# Design review of a minibinder for a CarD-like protein

The starting design was a 66-residue minibinder with no reliably predicted position on its target, a CarD-like/TRCF RNAP-interacting domain-containing protein from Lachnospiraceae. All structures and binding outcomes here were computed, and none was measured.

Target sequence, possibly one domain of the protein: MFEIGDYIIYGNHGVCRVEDIGGLNIPGVDQSKKCYTLQPVFSKSSTLYTPVDNDKVVMRRVISNEEALELIEQIPDISLIGVENDKQREEAYKEALRHHDCKDWIKIIKTLYVRKQERLSQGKKLTFTDEKYLNIAKDCLFGELSIAMDMNREEVEDLISERLEEVNLV

Starting binder: MEKVLEKLAKNGKFTVEEALEIIRAFEEEGGKVHFEGNKVILQSEDFSIMVFNEIENLEELKKILQ

Structure prediction before any mutation:
């Protein structure tokens, strides 16, 4: 059960702030369930309402600052995604994204950085699909960490990139 | 949905073209759209509701969607 003022991950909408909890008072909308009112942190143009017992969308708290620091220290030890062939590559990325978990986003980023180096050695760039999933994982991770650590996206990106360079992953 | 999130990360207002793109993407996922005053309400199959608070030229959008 979340409280007013909590920051949560709400499925594909990313980081949201819980603005209210209660019955839904939107004219023209027939919803009687107790709902969270969510404000996407990185967008002011919309408001989301979801039943508090909605089990069809991932809802979890943004990790703490301490958890974020531990996660960053663990980056070298986080495994790559095992992809055996190109036909299954996109599905593996989709599966890793399903749980909206920071470690899974890091797995995608690390995997695609390794693949980027492999393709560069062949005179190639990442595919459109590779770039799509890399950007999704980066947006998700950097969005959550920026809230968890009270940093802007650029500061988070620099911190993560520095950590990846220290372990010679690129 | 990812396209919807990208559009939402922009300005506080949407053009008619941007709004149509978002609405069509939402409807492809089984969502429903209706209007309340100057707001556009998108309701998903999962009973989640998204309310857009600022759309430029809302009357033009209404005419296109009928």
């Amino acid at each position: 059960m979340f409280e007013i003022g909590d920051y949560i991950i709400y499925g594909n909408h990313g980081v949201c702030r819980v603005e209210d909890i209660g019955g839904l008072n939107i004219p023209g909308v027939d919803q009687s369930k107790k709902c969270y009112t969510l404000q996407p942190v990185f967008s002011k143009s919309s408001t989301l309402y979801t039943p508090v017992d909605n089990d069809k969308v991932v809802m979890r708290r943004v990790i703490s600052n301490e958890e974020a620091l531990e996660l960053i220290e663990q980056i070298p030890d986080i495994s790559l995604i095992g992809v055996e062939n190109d036909k299954q590559r996109e599905e593996a990325y989709k599966e890793a994204l399903r749980h909206h978990d920071c470690k899974d986003w890091i797995k995608i980023i690390k995997t695609l950085y390794v693949r980027k180096q492999e393709r560069l050695s062949q005179g190639k760039k990442l595919t459109f699909t590779d770039e799509k999933y890399l950007n999704i994982a980066k947006d998700c991770l950097f969005g959550e960490l920026s809230i968890a650590m009270d940093m802007n996206r650029e500061e988070v990106e620099d911190l993560i990139s520095e950590r990846l360079e220290e372990v010679n992953l690129v | 949905m990812e396209k919807v999130l990208e559009k939402l990360a922009k300005n506080g207002k949407f053009t008619v073209e941007e709004a149509l793109e978002i609405i069509r993407a939402f409807e492809e996922e089984g969502g429903k759209v209706h209007f309340e005053g100057n707001k556009v309400i998108l309701q998903s199959e999962d009973f989640s509701i998204m309310v857009f608070n600022e759309i430029e030229n809302l009357e033009e959008l209404k005419k296109i969607l009928q």

Each round made replacements in the current lead, the best binder so far, and was compared with it. Residues belong to the binder unless identified as the target's.

Round 1. Replacing Asp46 with Thr and Asn53 with Ser was predicted to be damaging. Both loop positions received small hydroxyl side chains, but the binder still had no dependable placement, so contacts could not explain the decline. The starting design remained the lead.

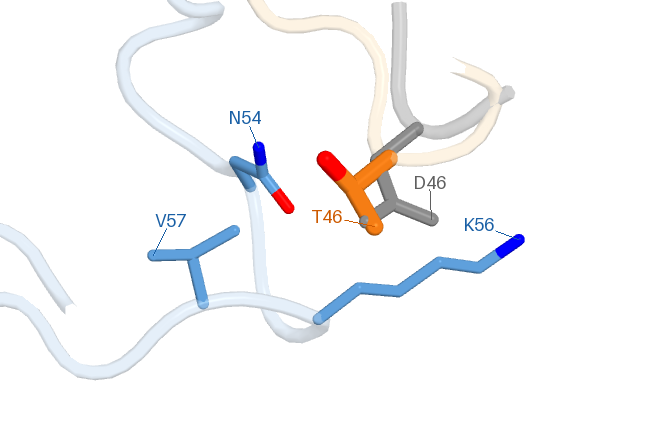
Asp46 to Thr near target Asn54, Lys56 and Val57, with the old side chain gray, the new one orange and target residues blue. These views use one predicted model apiece and draw its polar contacts as dashes; only those that persist from model to model count as bonds in the text.

Round 2. Leu5 to Ile in the first helix, together with Ile49 to Glu in the third strand, was also predicted to be damaging. One replacement reshaped a hydrophobic side chain and the other introduced a charge. The binding position stayed uncertain, leaving the cause unclear, and neither was kept.

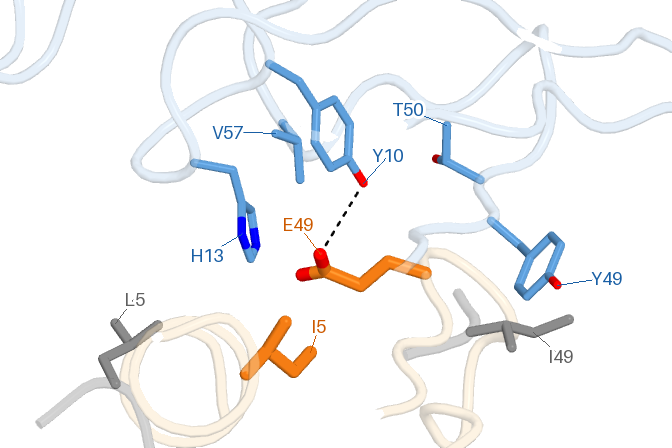
Ile49 to Glu and Leu5 to Ile, with the old binder laid onto the new pose, near target Tyr10, His13, Tyr49, Thr50 and Val57.

Round 3. Leu5 to Gln with Phe47 to Gly was predicted to be highly advantageous. The binder now settled into a defined position, its third strand pairing backbone to backbone with the target strand carrying Thr47 and Tyr49. Gln5 rested against the target's Asn12 and His13 and hydrogen-bonded to the latter's backbone, which a leucine side chain cannot do. Gly47 lay lightly against the target's Tyr49, Thr50, Pro51 and Asn54, so removing the ring may have let the strands approach. The credit could not be divided, and both replacements entered the new lead.

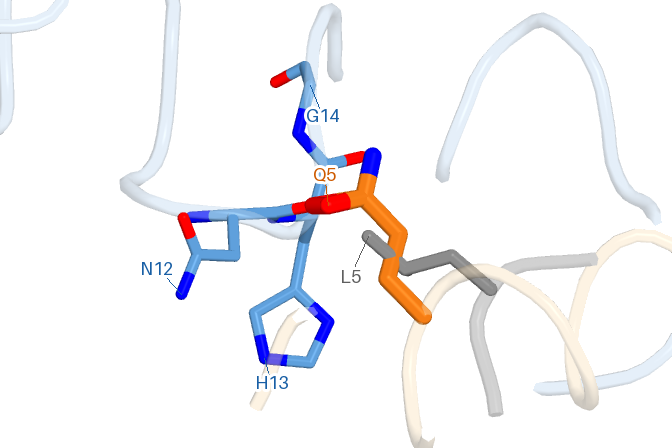
Leu5 to Gln beside target Asn12, His13 and Gly14.

Round 4. The combination of Glu36 to Gln and Phe52 to Tyr was predicted to be damaging. In the first strand, Glu36 had leaned on the target's Pro27, whereas Gln only grazed it and Asn25. In the third strand, Tyr52 pressed on the target's Ser45 and Ser46, where Phe had just brushed Ser45. Neighboring Asn53, however, lost its hydrogen bonds to the backbone of the target's Lys44 and Ser45. That loss may have outweighed the added packing, and the pair was dropped.

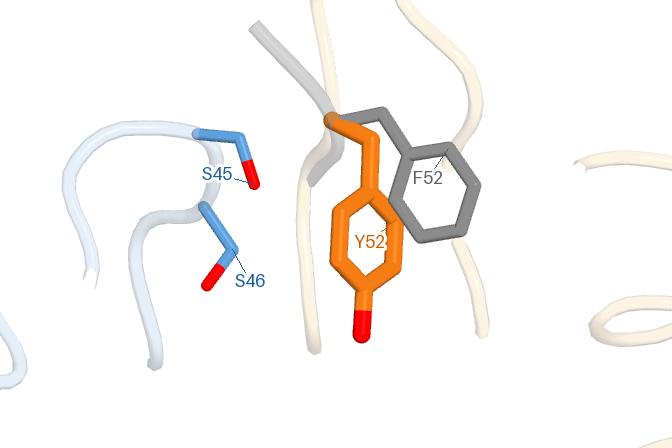
Phe52 to Tyr beside target Ser45 and Ser46.

Round 5. Ile49 to Phe was predicted to be damaging. The ring preserved the backbone hydrogen bonding and packing with the target's Tyr49 and also reached its Ile26 and Val29. But Ser48 lost its hydrogen bond to the target's Tyr10, suggesting that the extra bulk disturbed the strand's fit. Ile49 stayed.

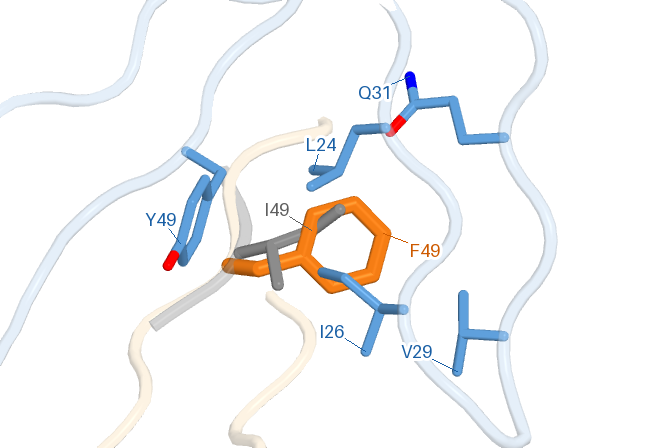
Ile49 to Phe among target Leu24, Ile26, Val29, Gln31 and Tyr49.

Round 6. Ser48 to Phe with Met50 to Leu, both in the third strand, was predicted to be severely damaging. Phe48 lay against the target's Tyr10 and Leu48 but lacked the hydroxyl that had bonded to Tyr10. Leu50 still met the target's Leu48 but no longer its His13. Hydrogen bonds to the target's Ser43–Ser45 loop were also rearranged, with both gains and losses. Either replacement could have been responsible, and both were discarded.

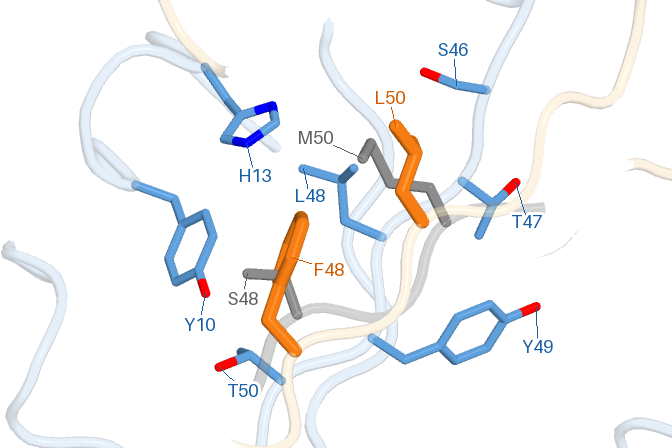
Ser48 to Phe and Met50 to Leu, with target Tyr10, His13 and Ser46 through Thr50.

Round 7. Made alone, Ile49 to Glu was predicted to be severely damaging. Ile had paired with and packed against the target's Tyr49, but with Glu the binder lost its defined placement altogether. A carboxylate was probably costly to bury beside this hydrophobic surface. The lead was unchanged.

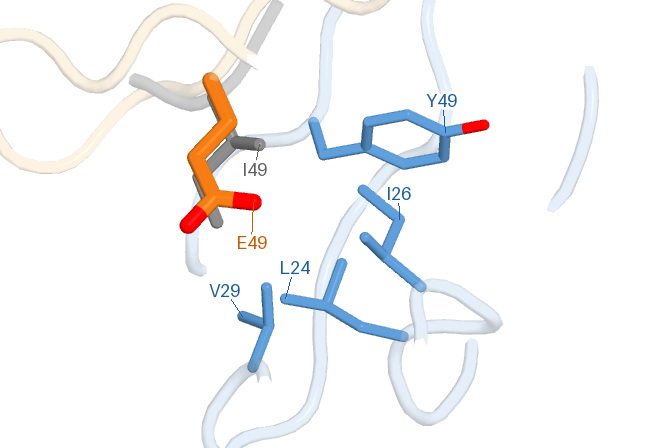
Ile49 to Glu near target Leu24, Ile26, Val29 and Tyr49.

Round 8. Ile41 to Val, in the second strand, was predicted to be tolerated, with essentially no change. The shorter side chain kept contact with the target's Ile26 and gave up Val29, which apparently mattered little. With nothing gained, Ile41 was retained.

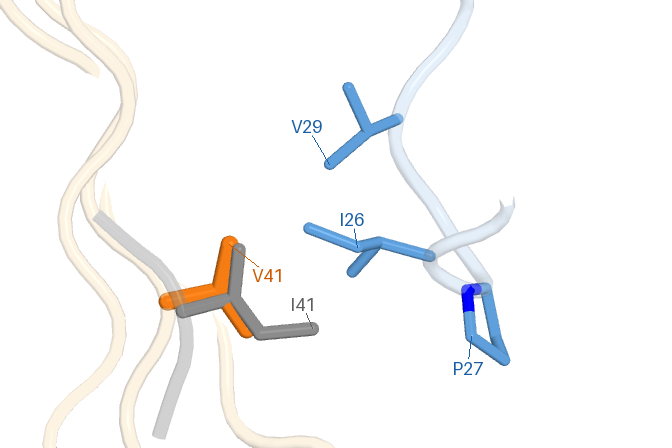
Ile41 to Val beside target Ile26, Pro27 and Val29.

Round 9. Glu36 to Ile was predicted to be damaging. Both side chains rested on the target's Pro27, while Met50 moved from the target's His13 to its Ser46. These contacts offered no clear explanation, and Glu36 stayed.

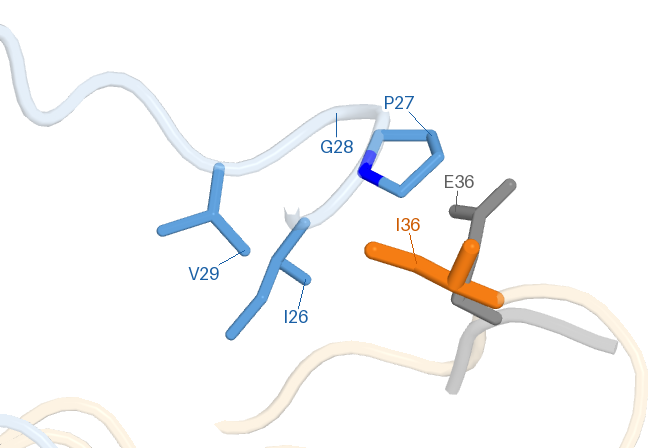
Glu36 to Ile beside target Ile26, Pro27, Gly28 and Val29.

Round 10. The loop replacement Asn11 to Trp was predicted to be tolerated, leaving the design about level with the lead. Asn had hydrogen-bonded to the backbone of the target's Lys44, whereas Trp lay across Lys44 and Ser45. Lys10 and Asn53 also lost hydrogen bonds to that target loop. Added packing seemed to offset the polar losses, and Trp was not adopted.

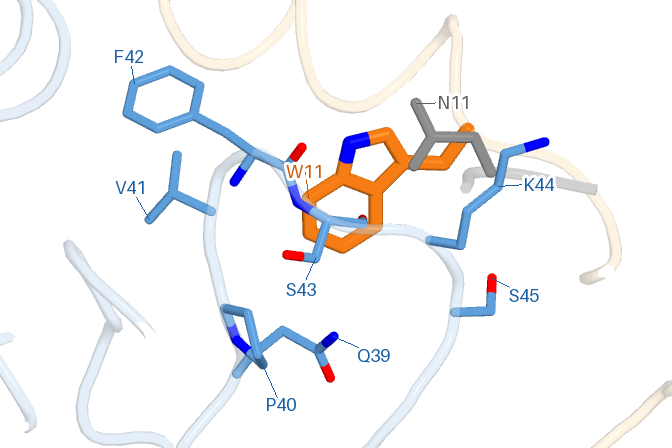
Asn11 to Trp alongside target Gln39 through Ser45.

Round 11. Asp46 to Tyr with Val51 to Phe was predicted to be severely damaging. Asp46 had touched the target's Val57 and bonded through its backbone to the target's Asn54. Val51, in the third strand, had paired with the target's Thr47 and packed against its Tyr49. With rings at both sites, no reliable placement remained, perhaps because they crowded the paired strands. Neither was carried forward.

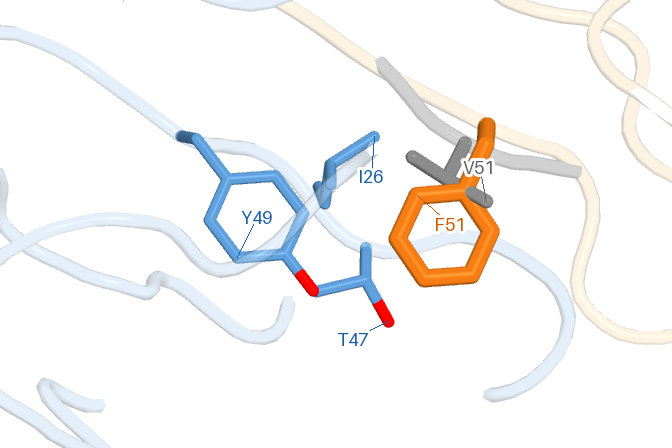
Val51 to Phe near target Ile26, Thr47 and Tyr49.

Round 12. Val51 to Tyr was predicted to be damaging. The ring reached the target's Ile26 as well as its Tyr49, but the backbone pairing with the target's Thr47 disappeared. Leu8 and Asn11 also lost hydrogen bonds to the target's Ser43 and Lys44, respectively. Valine, compact and well suited to strands, apparently allowed a closer fit and was kept.

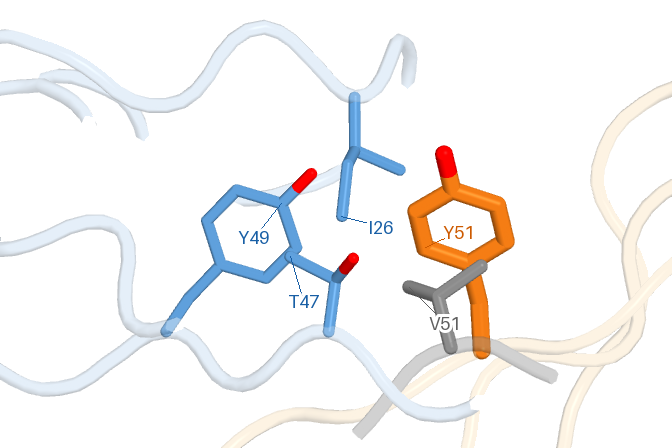
Val51 to Tyr near target Ile26, Thr47 and Tyr49.

Round 13. Gly47 to Val was predicted to be severely damaging. Val still skimmed the target's Tyr49 and Thr50 but not its Pro51 or Asn54. Asp46 lost its hydrogen bond to the target's Asn54, and Ile41 lost touch with the target's Ile26. Together with the uncertain placement of every Phe47 design, this suggested little room for a side chain here. Gly47 remained.

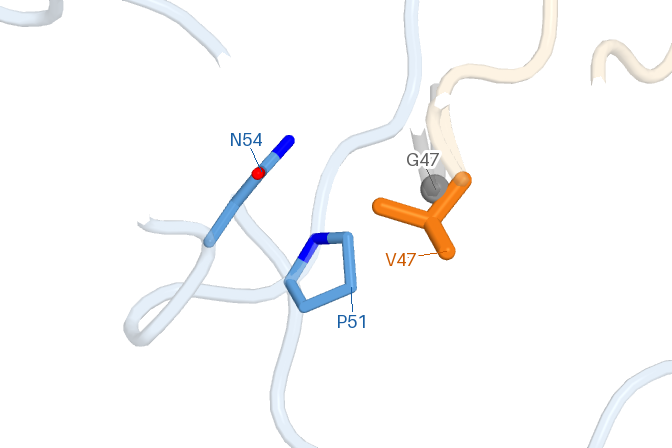
Gly47 to Val beside target Pro51 and Asn54.

Round 14. On its own, Val51 to Phe was predicted to be damaging. Like Tyr, it contacted the target's Ile26 and Tyr49 while losing the pairing with its Thr47, and the binder shifted. Ring size therefore seemed a likelier problem than tyrosine's hydroxyl. The milder result than in round 11 implied that Tyr46 had added to that damage. Val51 stayed.

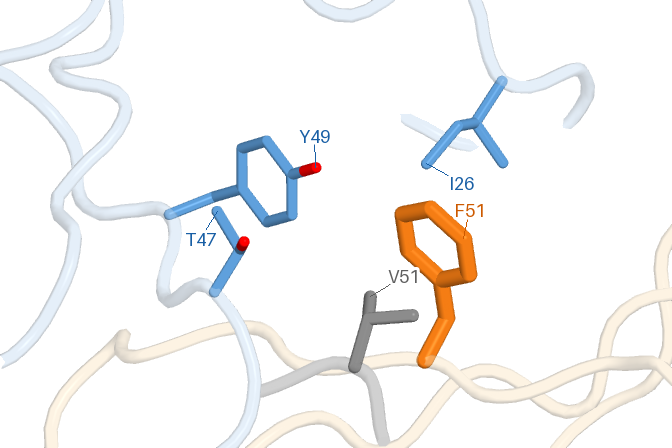
Val51 to Phe near target Ile26, Thr47 and Tyr49.

Round 15. Phe52 to Trp was predicted to be advantageous. Trp itself only brushed the target's Ser45 and Ser46. Elsewhere, Glu6 gained a salt bridge with the target's Lys132, and Met50 and Glu54 gained packing on the target's Ser46 and Ser45, respectively. Lys10, Asn11 and Asn53 lost hydrogen bonds to the target's Lys44–Ser45 segment. The benefit was probably indirect, and this design became the current lead.

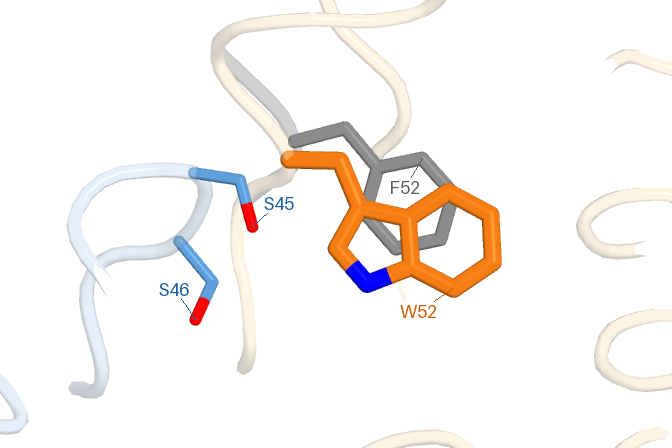
Phe52 to Trp beside target Ser45 and Ser46.

Round 16. Trp52 to Leu was predicted to be advantageous in turn. Leu touched the same target serines just as lightly, but the binder moved. Gly12 paired with the backbone of the target's Ser45, while Lys13 bonded through its backbone to the target's Lys44 and Phe14 packed against that lysine. The Glu6 salt bridge was lost. Size alone could not explain why Trp and Leu both surpassed Phe, so position 52 may have acted through the seating of nearby loops. Leu52 was kept.

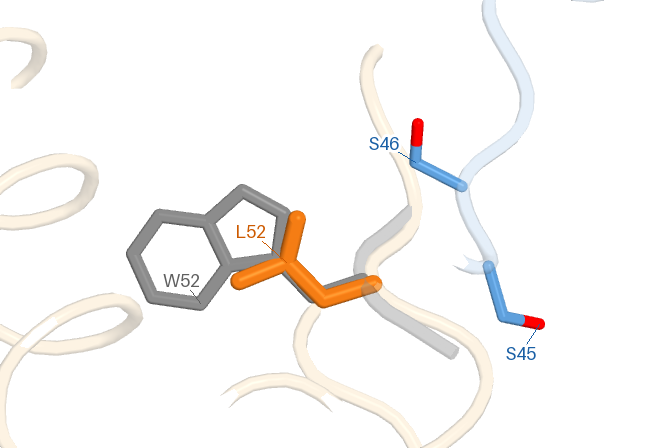
Trp52 to Leu beside target Ser45 and Ser46.

The round 16 design was the best overall, with a confidently modelled interface and a large predicted advantage over the start. It carried Leu5 to Gln, Phe47 to Gly and Phe52 to Leu.

Final binder: MEKVQEKLAKNGKFTVEEALEIIRAFEEEGGKVHFEGNKVILQSEDGSIMVLNEIENLEELKKILQ

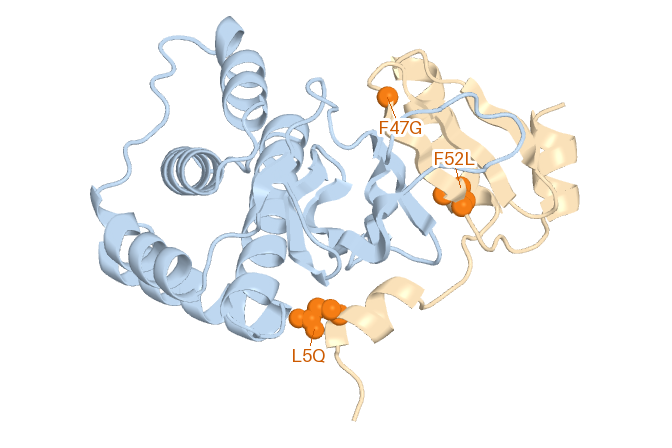
The final complex, with the target pale blue, the binder pale orange and side chains differing from the start shown as orange spheres.

For this target, the predictions favored a binder strand paired closely with the target's Ser45–Tyr49 stretch. Ile49 and Val51 supplied backbone pairing and moderately sized hydrophobic side chains against the target's Tyr49, and Asn53 continued the pairing at the target's Ser45. Glycine was preferred at 47. Ser48 offered a hydroxyl to the target's Tyr10 and Met50 covered its Leu48, although these were only tested together.

Around that strand, the models favored Leu at 52, Glu at 36, and Ile or Val at 41 against the target's Ile26. In the final complex, Asp46 met the target's Asn54 and Val57, the Gly12–Phe14 loop held its Lys44 and Ser45, and Glu18 formed a salt bridge with that lysine. Gln5 was no longer among the contacts, leaving its own value unsettled.

The predictions argued against a bulky or branched side chain at 47, a negative charge at 49, and aromatic rings at 49 or 51. Extra hydrophobic contact along this strand did not appear to repay the loss of its hydrogen bonds.